# Side-chain swaps in a minibinder against a heterokaryon incompatibility domain-containing protein

The target is a heterokaryon incompatibility domain-containing protein from Cylindrobasidium torrendii FP15055 ss-10.

Target sequence: MISVSQHMTTTSDSSARLSMQITSLVDSYMIWVGSADATTEDSNPEENGKLCRDWAYAMPQPNKQPIGTTLFRTSASDAALSMAQRIARKTNKAIFLSADVSPQHTLVAEKWVVDTLRAL

Starting binder: SPPDAKITQVFPGKDTPETRKKAEMLADIIAAILRKAAPGKTVEVRIFPDKNGKNIIIEFLIN

This is the structural model for those sequences.
């Protein structure tokens, strides 16, 4: 069964609002996580979509670093790939990830994604 | 009738031949993932510019 859910949080220092969309697939999760603004979830259907950036895939392996690959690249950064690999390792699930967060919020966003997936 | 699921992605950039090609490439990748992960369902892909012309909208309708 495929399902889509949306989640929002504010960082503890109130410096940013984060938004996450999770599509639950048969054996994997497709996740977008990024910055939100006050109008993203409440005002415009076009703005309810999530801004696409790099997309990465990671698959967990027993006793090894997860297999990872970049699926779509808009930048030279490997941040989305690295985050997808860490989430896959921590959740033991295959992960498709797009992340649009500032560097200072990367760890908070990653923890929030992991915690949200574990609560499913 | 409504689809079983609808996924919307906002691709940054005006709808030009260059940005449209990139948006179509991403859409093909995501559609392939969805079709593999949802056997027995159909995935319809729609690509169109947003109202203000700043971005390209990609919709995946799963039935």
């Amino acid at each position: 069964m495929i399902s889509v859910s949306q989640h929002m949080t504010t960082t503890s220092d109130s410096s940013a609002r984060l938004s996450m969309q999770i599509t639950s697939l048969v054996d994997s999760y497709m996740i977008w996580v990024g910055s939100a603004d006050a109008t993203t979830e409440d005002s415009n259907p076009e703005e309810n979509g999530k801004l696409c950036r790099d997309w990465a895939y990671a698959m967990p392996q027993p006793n090894k670093q997860p297999i990872g690959t970049t699926l779509f690249r808009t930048s030279a950064s490997d941040a989305a790939l690295s985050m997808a690999q860490r989430i896959a390792r921590k959740t033991n699930k295959a992960i498709f990830l797009s992340a649009d967060v500032s560097p200072q919020h990367t760890l908070v966003a990653e923890k929030w994604v992991v915690d949200t997936l574990r609560a499913l | 009738s409504p689809p079983d699921a609808k996924i919307t992605q906002v691709f940054p950039g005006k709808d030009t031949p260059e940005t449209r090609k990139k948006a179509e490439m991403l859409a093909d990748i995501i559609a392939a993932i969805l079709r593999k992960a949802a056997p027995g369902k159909t995935v319809e892909v729609r690509i169109f510019p947003d109202k203000n012309g700043k971005n390209i909208i990609i919709e995946f309708l799963i039935n």

All structures and binding changes described here are computed, not measured, and reflect how a predictive model rates each variant's interface.

## Trial 1: I7H/P12I

With I7H/P12I, predicted affinity decreases relative to the starting design. The binder's loop residue I7 originally packs against target V4 and T23, while P12, in its first strand, only grazes target L51 and C52. The variant has no reliable placement on the target. A polar histidine may suit the V4 patch less well than isoleucine, but either swap could be responsible. The starting binder remains the working design.

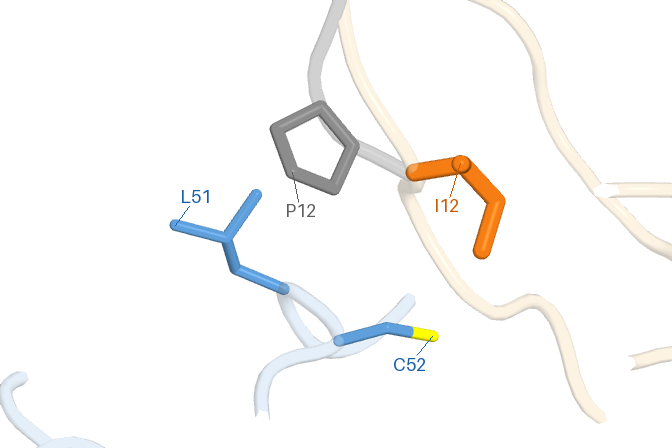
P12I near target L51 and C52, with the variant overlaid on the earlier pose and the old side chain in gray, the new one in orange and target residues in blue. In every panel, a dashed line is a polar contact in that particular model; the description keeps to bonds found in a majority of the models.

## Trial 2: K6L/F11L

Predicted affinity decreases with K6L/F11L. Binder K6 sits in a loop and hardly reaches target V4, whereas F11, on the first strand, rests against target C52 and F72. The model cannot dock the variant with confidence. Leucine is hydrophobic but lacks a broad aromatic face, so poorer packing against F72 is one plausible cause. Neither swap is kept.

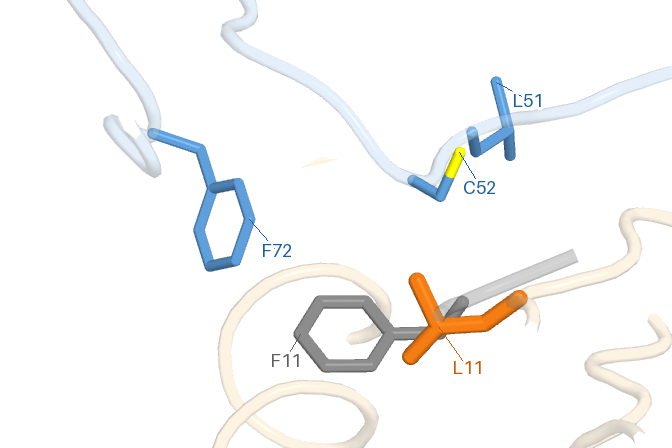
F11L with target L51, C52 and F72.

## Trial 3: Q9D/F11V

For Q9D/F11V, predicted affinity decreases, and the bound position is uncertain. Both original binder residues project from the first strand onto target C52, with F11 also meeting target F72. Aspartate puts a charge near this largely nonpolar surface, and valine has much less reach than phenylalanine. Either could weaken the packing, and the working design stays as it is.

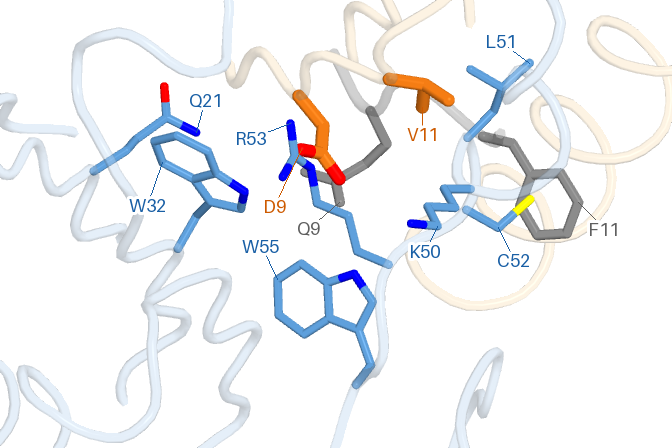
Q9D/F11V among target Q21, W32, K50, L51, C52, R53 and W55.

## Trial 4: I7S/F11L

The pair I7S/F11L decreases predicted affinity. It shrinks the binder side chains that cover two target patches, V4 and T23 at position 7, and C52 and F72 at position 11. No dependable complex emerges, and both swaps are dropped. Every variant lacking F11 has fared worse, which suggests that the ring matters, although each carries a second swap.

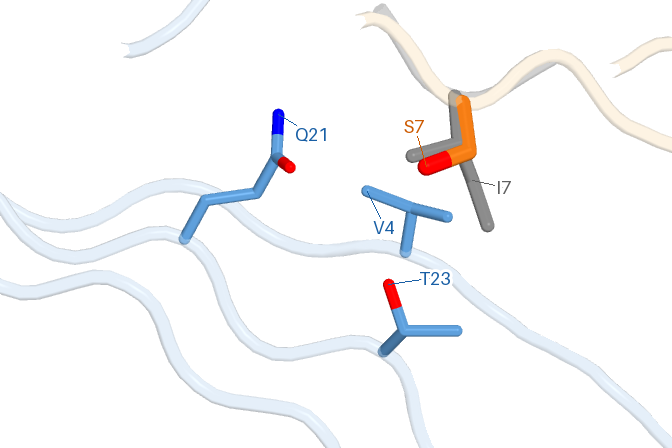
I7S near target V4, Q21 and T23, with the variant overlaid on the earlier pose.

## Trial 5: I7P/Q9F

Predicted affinity increases sharply with I7P/Q9F. Binder P7 keeps the contact with target V4 but gives up T23. Where Q9 lay against target C52, F9 packs against target Q21, M30 and W55. Elsewhere, binder A5 meets target S3, the T8 backbone hydrogen-bonds to target Q21, and A37 forms a backbone hydrogen bond with target V26, while binder L26 loses target C52.

An aromatic ring is a good chemical match for methionine and tryptophan, and proline may stiffen the loop leading into the strand. Their separate contributions are unresolved. This variant becomes the working design.

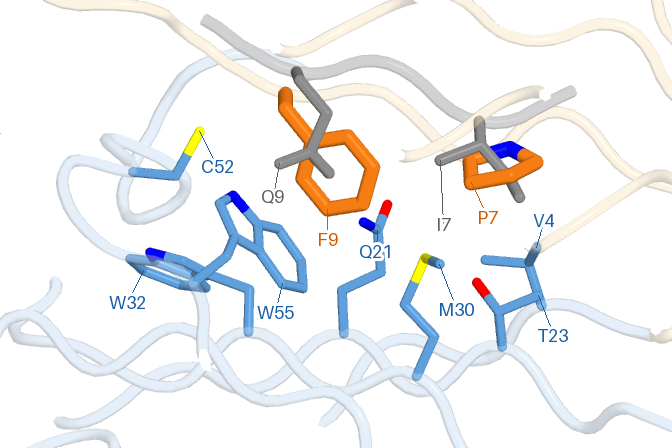
I7P/Q9F with target V4, Q21, T23, M30, W32, C52 and W55.

## Trial 6: A5S/P7N

A5S/P7N brings a large decrease in predicted affinity. In the working design, the binder's N-terminal loop lays A5 against target I2 and S3, and P7 against target V4. The variant cannot be placed reliably. Both replacements add polar groups beside aliphatic target residues, and asparagine also removes proline's backbone constraint, which together may loosen the loop. A5 and P7 are retained.

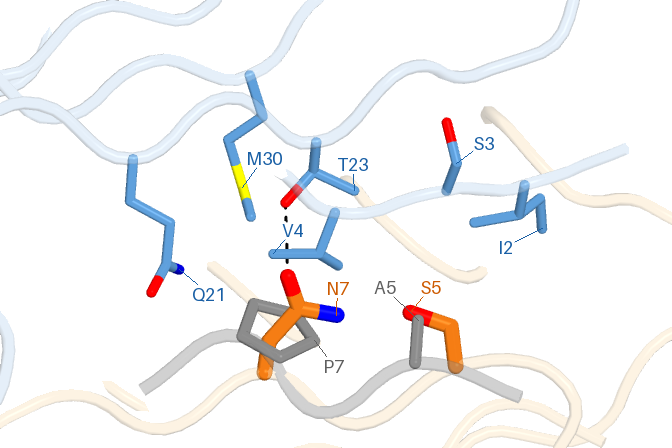
A5S/P7N beside target I2, S3, V4, Q21, T23 and M30.

## Trial 7: A5V/F9A

With A5V/F9A, predicted affinity decreases steeply. Binder V5 keeps target I2 and S3 and adds V4. Binder A9, however, touches only target W32, in place of the Q21, M30 and W55 reached by F9. The binder's T8 backbone gains a hydrogen bond to target W32, and its I62 loses target I2. A methyl group probably cannot fill the space left by the ring, though the valine's effect is not isolated. The variant is set aside.

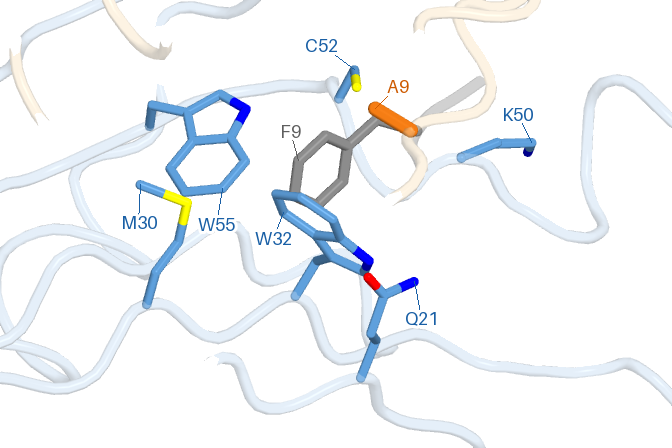
F9A with target Q21, M30, W32, K50, C52 and W55.

## Trial 8: P7H/T8Y

Predicted affinity decreases greatly for P7H/T8Y, and the model finds no convincing pose. Before the swaps, binder P7 packs on target V4, and T8, in the first strand, hydrogen-bonds through its backbone to target Q21. Tyrosine could in principle make the same bond, so the difficulty may lie in accommodating two bulky rings or in losing the proline. The working design is unchanged.

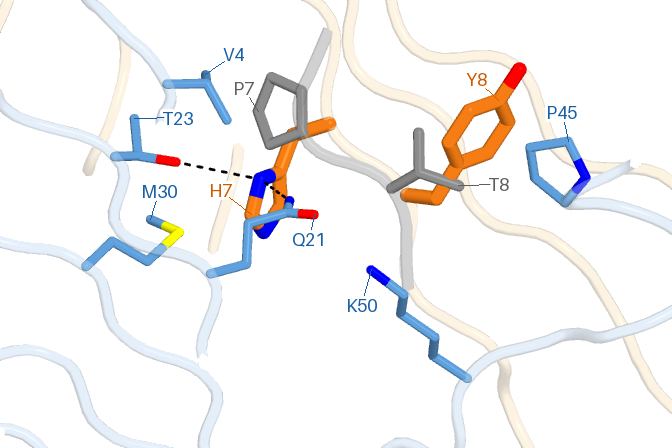
P7H/T8Y near target V4, Q21, T23, M30, P45 and K50.

## Trial 9: L26F/K41R

The swaps L26F/K41R decrease predicted affinity. On the binder's helix, L26 packs against target F72, and F26 extends this to target L51 and W55. In the loop after the helix, R41 contacts target I2 just as K41 does. Binder P7 gains target T23, while binder P39 loses target V26. The contacts do not readily explain the decrease, although a rigid ring might fit awkwardly here. Neither swap is carried forward.

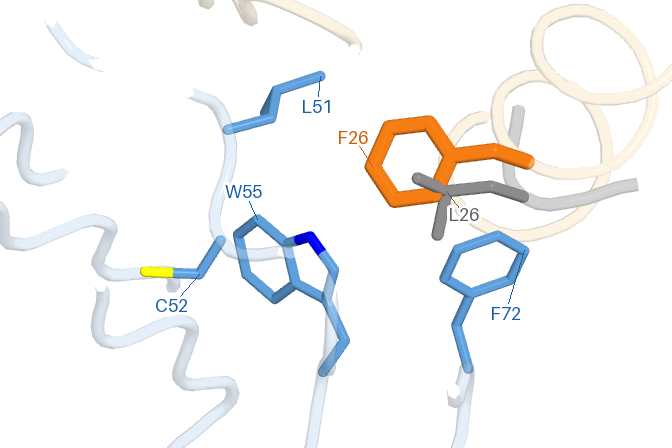
L26F against target L51, C52, W55 and F72.

## Trial 10: F9N/V10D

A large decrease in predicted affinity follows F9N/V10D. Binder N9 touches target L51 instead of the Q21, M30 and W55 covered by F9. Next along the strand, V10 packs on target E47, whereas D10 only brushes target L51. Binder A37 loses its backbone hydrogen bond to target V26, and binder P39 loses its packing there. Asparagine likely leaves the nonpolar patch poorly covered, and aspartate may be repelled by E47. Both swaps are discarded.

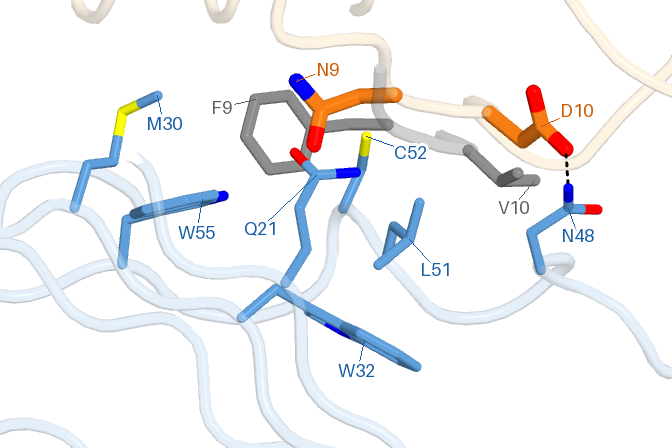
F9N/V10D with target Q21, M30, W32, N48, L51, C52 and W55.

## Trial 11: L26M/K54R

Predicted affinity increases with L26M/K54R. Binder M26 retains leucine's contact with target F72 and adds L51 and W55. In a binder loop, K54 has no consistent target contact, and R54 only skims target D42.

M26 reaches the same residues as F26 in trial 9, with the opposite outcome. Flexible methionine may settle between the aromatic rings more comfortably, but the accompanying swaps differ, so this remains an inference. The working design now includes M26 and R54.

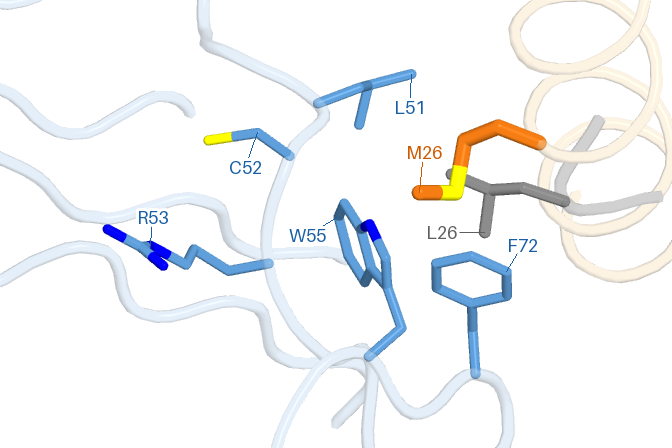
L26M with target L51, C52, R53, W55 and F72.

## Trial 12: F9N/A38Y

For F9N/A38Y, predicted affinity decreases markedly. Binder F9 at this stage packs against target Q21, M30, G49, L51 and W55, while A38, just past the helix, lightly touches target I2, L25 and V26. The variant's position on the target is unresolved. Loss of the ring is a likely cause, as in the other N9 variant, and tyrosine may also crowd the loop. The working design stands.

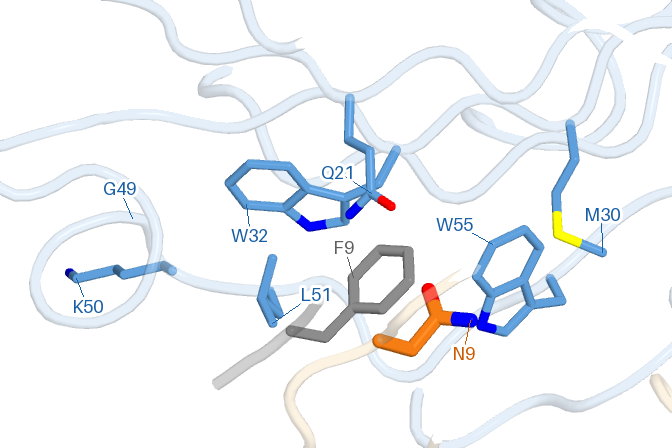
F9N among target Q21, M30, W32, G49, K50, L51 and W55.

## Trial 13: A38V/I62L

A38V/I62L decreases predicted affinity by a wide margin. Binder V38 packs on target I2, which alanine only grazes. In the binder's third strand, I62 packs on that same isoleucine, but L62 makes only glancing contact with target I2 and L25. Binder P7 gains target T23, while the A37 backbone hydrogen bond and P39 packing with target V26 both disappear. Even these modest changes in shape seem to displace the end of the helix, and neither is kept.

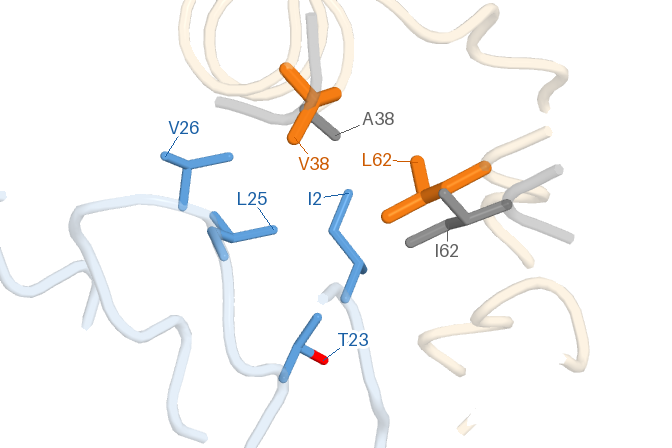
A38V/I62L near target I2, T23, L25 and V26.

## Trial 14: P12E/N52H

With P12E/N52H, predicted affinity increases substantially. Binder P12 packs on target K50 and C52, whereas E12 packs on target L51 and forms a salt bridge with target R53. In a binder loop, position 52 trades a faint contact with target D42 for one with E47.

The pose shifts. Binder V10 gains packing on target L51 and a backbone hydrogen bond with target C52. Binder F9 gains target C52 and loses G49 and L51, and binder A5 loses target I2. Replacing proline may let the strand lie better along the target's loop, with the charge pair possibly helping, though H52 cannot be excluded. Both swaps enter the working design.

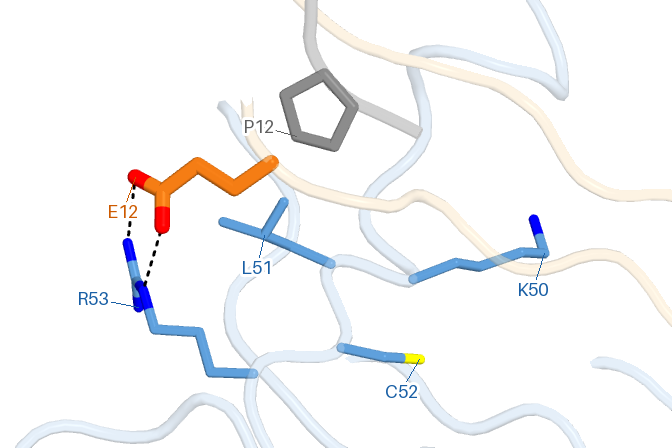
P12E with target K50, L51, C52 and R53.

## Trial 15: E12G/I30L

Predicted affinity is essentially unchanged by E12G/I30L. Binder G12 loses the salt bridge to target R53 and scarcely reaches target L51. On the helix, L30 packs against target M30 and W55 as I30 does. Binder F9 loses target W32, and binder K41 loses target I2.

Unless leucine compensates, the salt bridge appears dispensable, so the previous gain may owe more to the shifted strand. Isoleucine at position 12 accompanied a decrease in trial 1, however, so removing proline is no guarantee. The working design keeps E12 and I30.

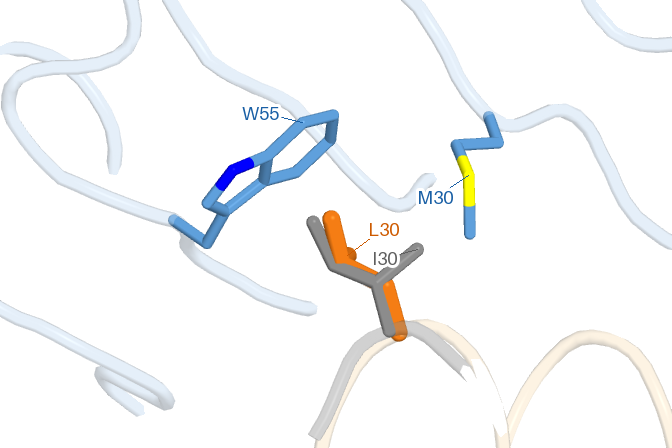
I30L against target M30 and W55.

## Trial 16: F9E/K22F

Predicted affinity decreases strongly with F9E/K22F, and no trustworthy pose remains. Binder F9 in the working design packs against target M30, W32, C52 and W55, while K22, on the helix, has only marginal contact with target F72. Burying a glutamate among those sulfur-containing and aromatic side chains would probably be costly, although F22 may also contribute. The variant is not adopted.

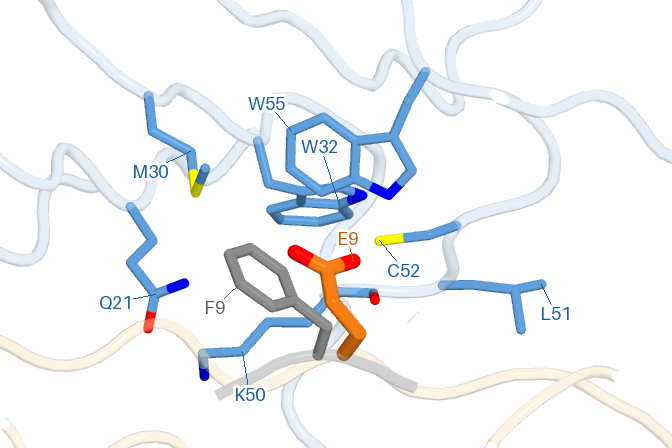
F9E near target Q21, M30, W32, K50, L51, C52 and W55, with the variant overlaid on the earlier pose.

## Final design and target preferences

The best design comes from trial 14 and carries I7P/Q9F/P12E/L26M/N52H/K54R. Its interface is modelled with confidence, and its predicted affinity is far above that of the starting binder.

Final binder: SPPDAKPTFVFEGKDTPETRKKAEMMADIIAAILRKAAPGKTVEVRIFPDKHGRNIIIEFLIN

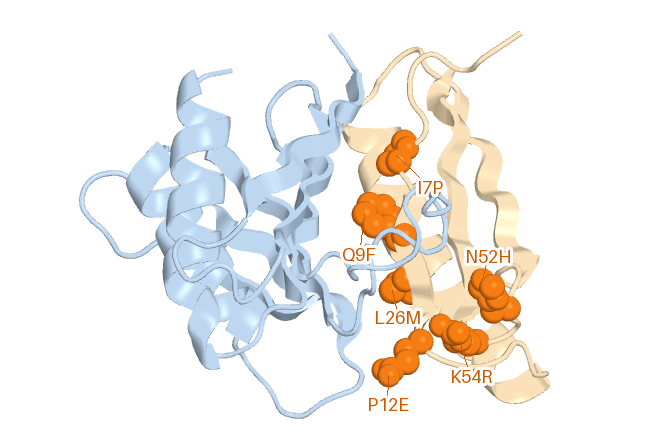
The final complex, with the target in pale blue, the binder in pale orange and side chains that differ from the start as orange spheres.

The predictions favor a hydrophobic binder face framed by backbone hydrogen bonds. On the first strand, they favor phenylalanine at position 9, against target M30, W32, C52 and W55, and at position 11, against target F72 and T74. The backbone of binder V10 pairs with target K50 and C52, and that of T8 bonds to target Q21. Glutamate at position 12 complements target R53, though glycine appears tolerated.

On the helix, the favored side chains are flexible or aliphatic: methionine at 26 against target C52, W55 and F72, and isoleucine or leucine at 30 against target M30 and W55. The unvaried binder residues I29, I33 and L34 extend this face across target L71, F96 and L25. At the edge, compact A5 and P7 suit target S3, V4 and T23, while binder A38 and I62 meet target I2, and A37 and P39 engage target V26.

With the caveat that every swap was tested in a pair, the predictions disfavor small, polar or acidic replacements for binder F9, smaller residues at 11, polar residues at 7, aspartate at 10, phenylalanine at 26 and added bulk at 38.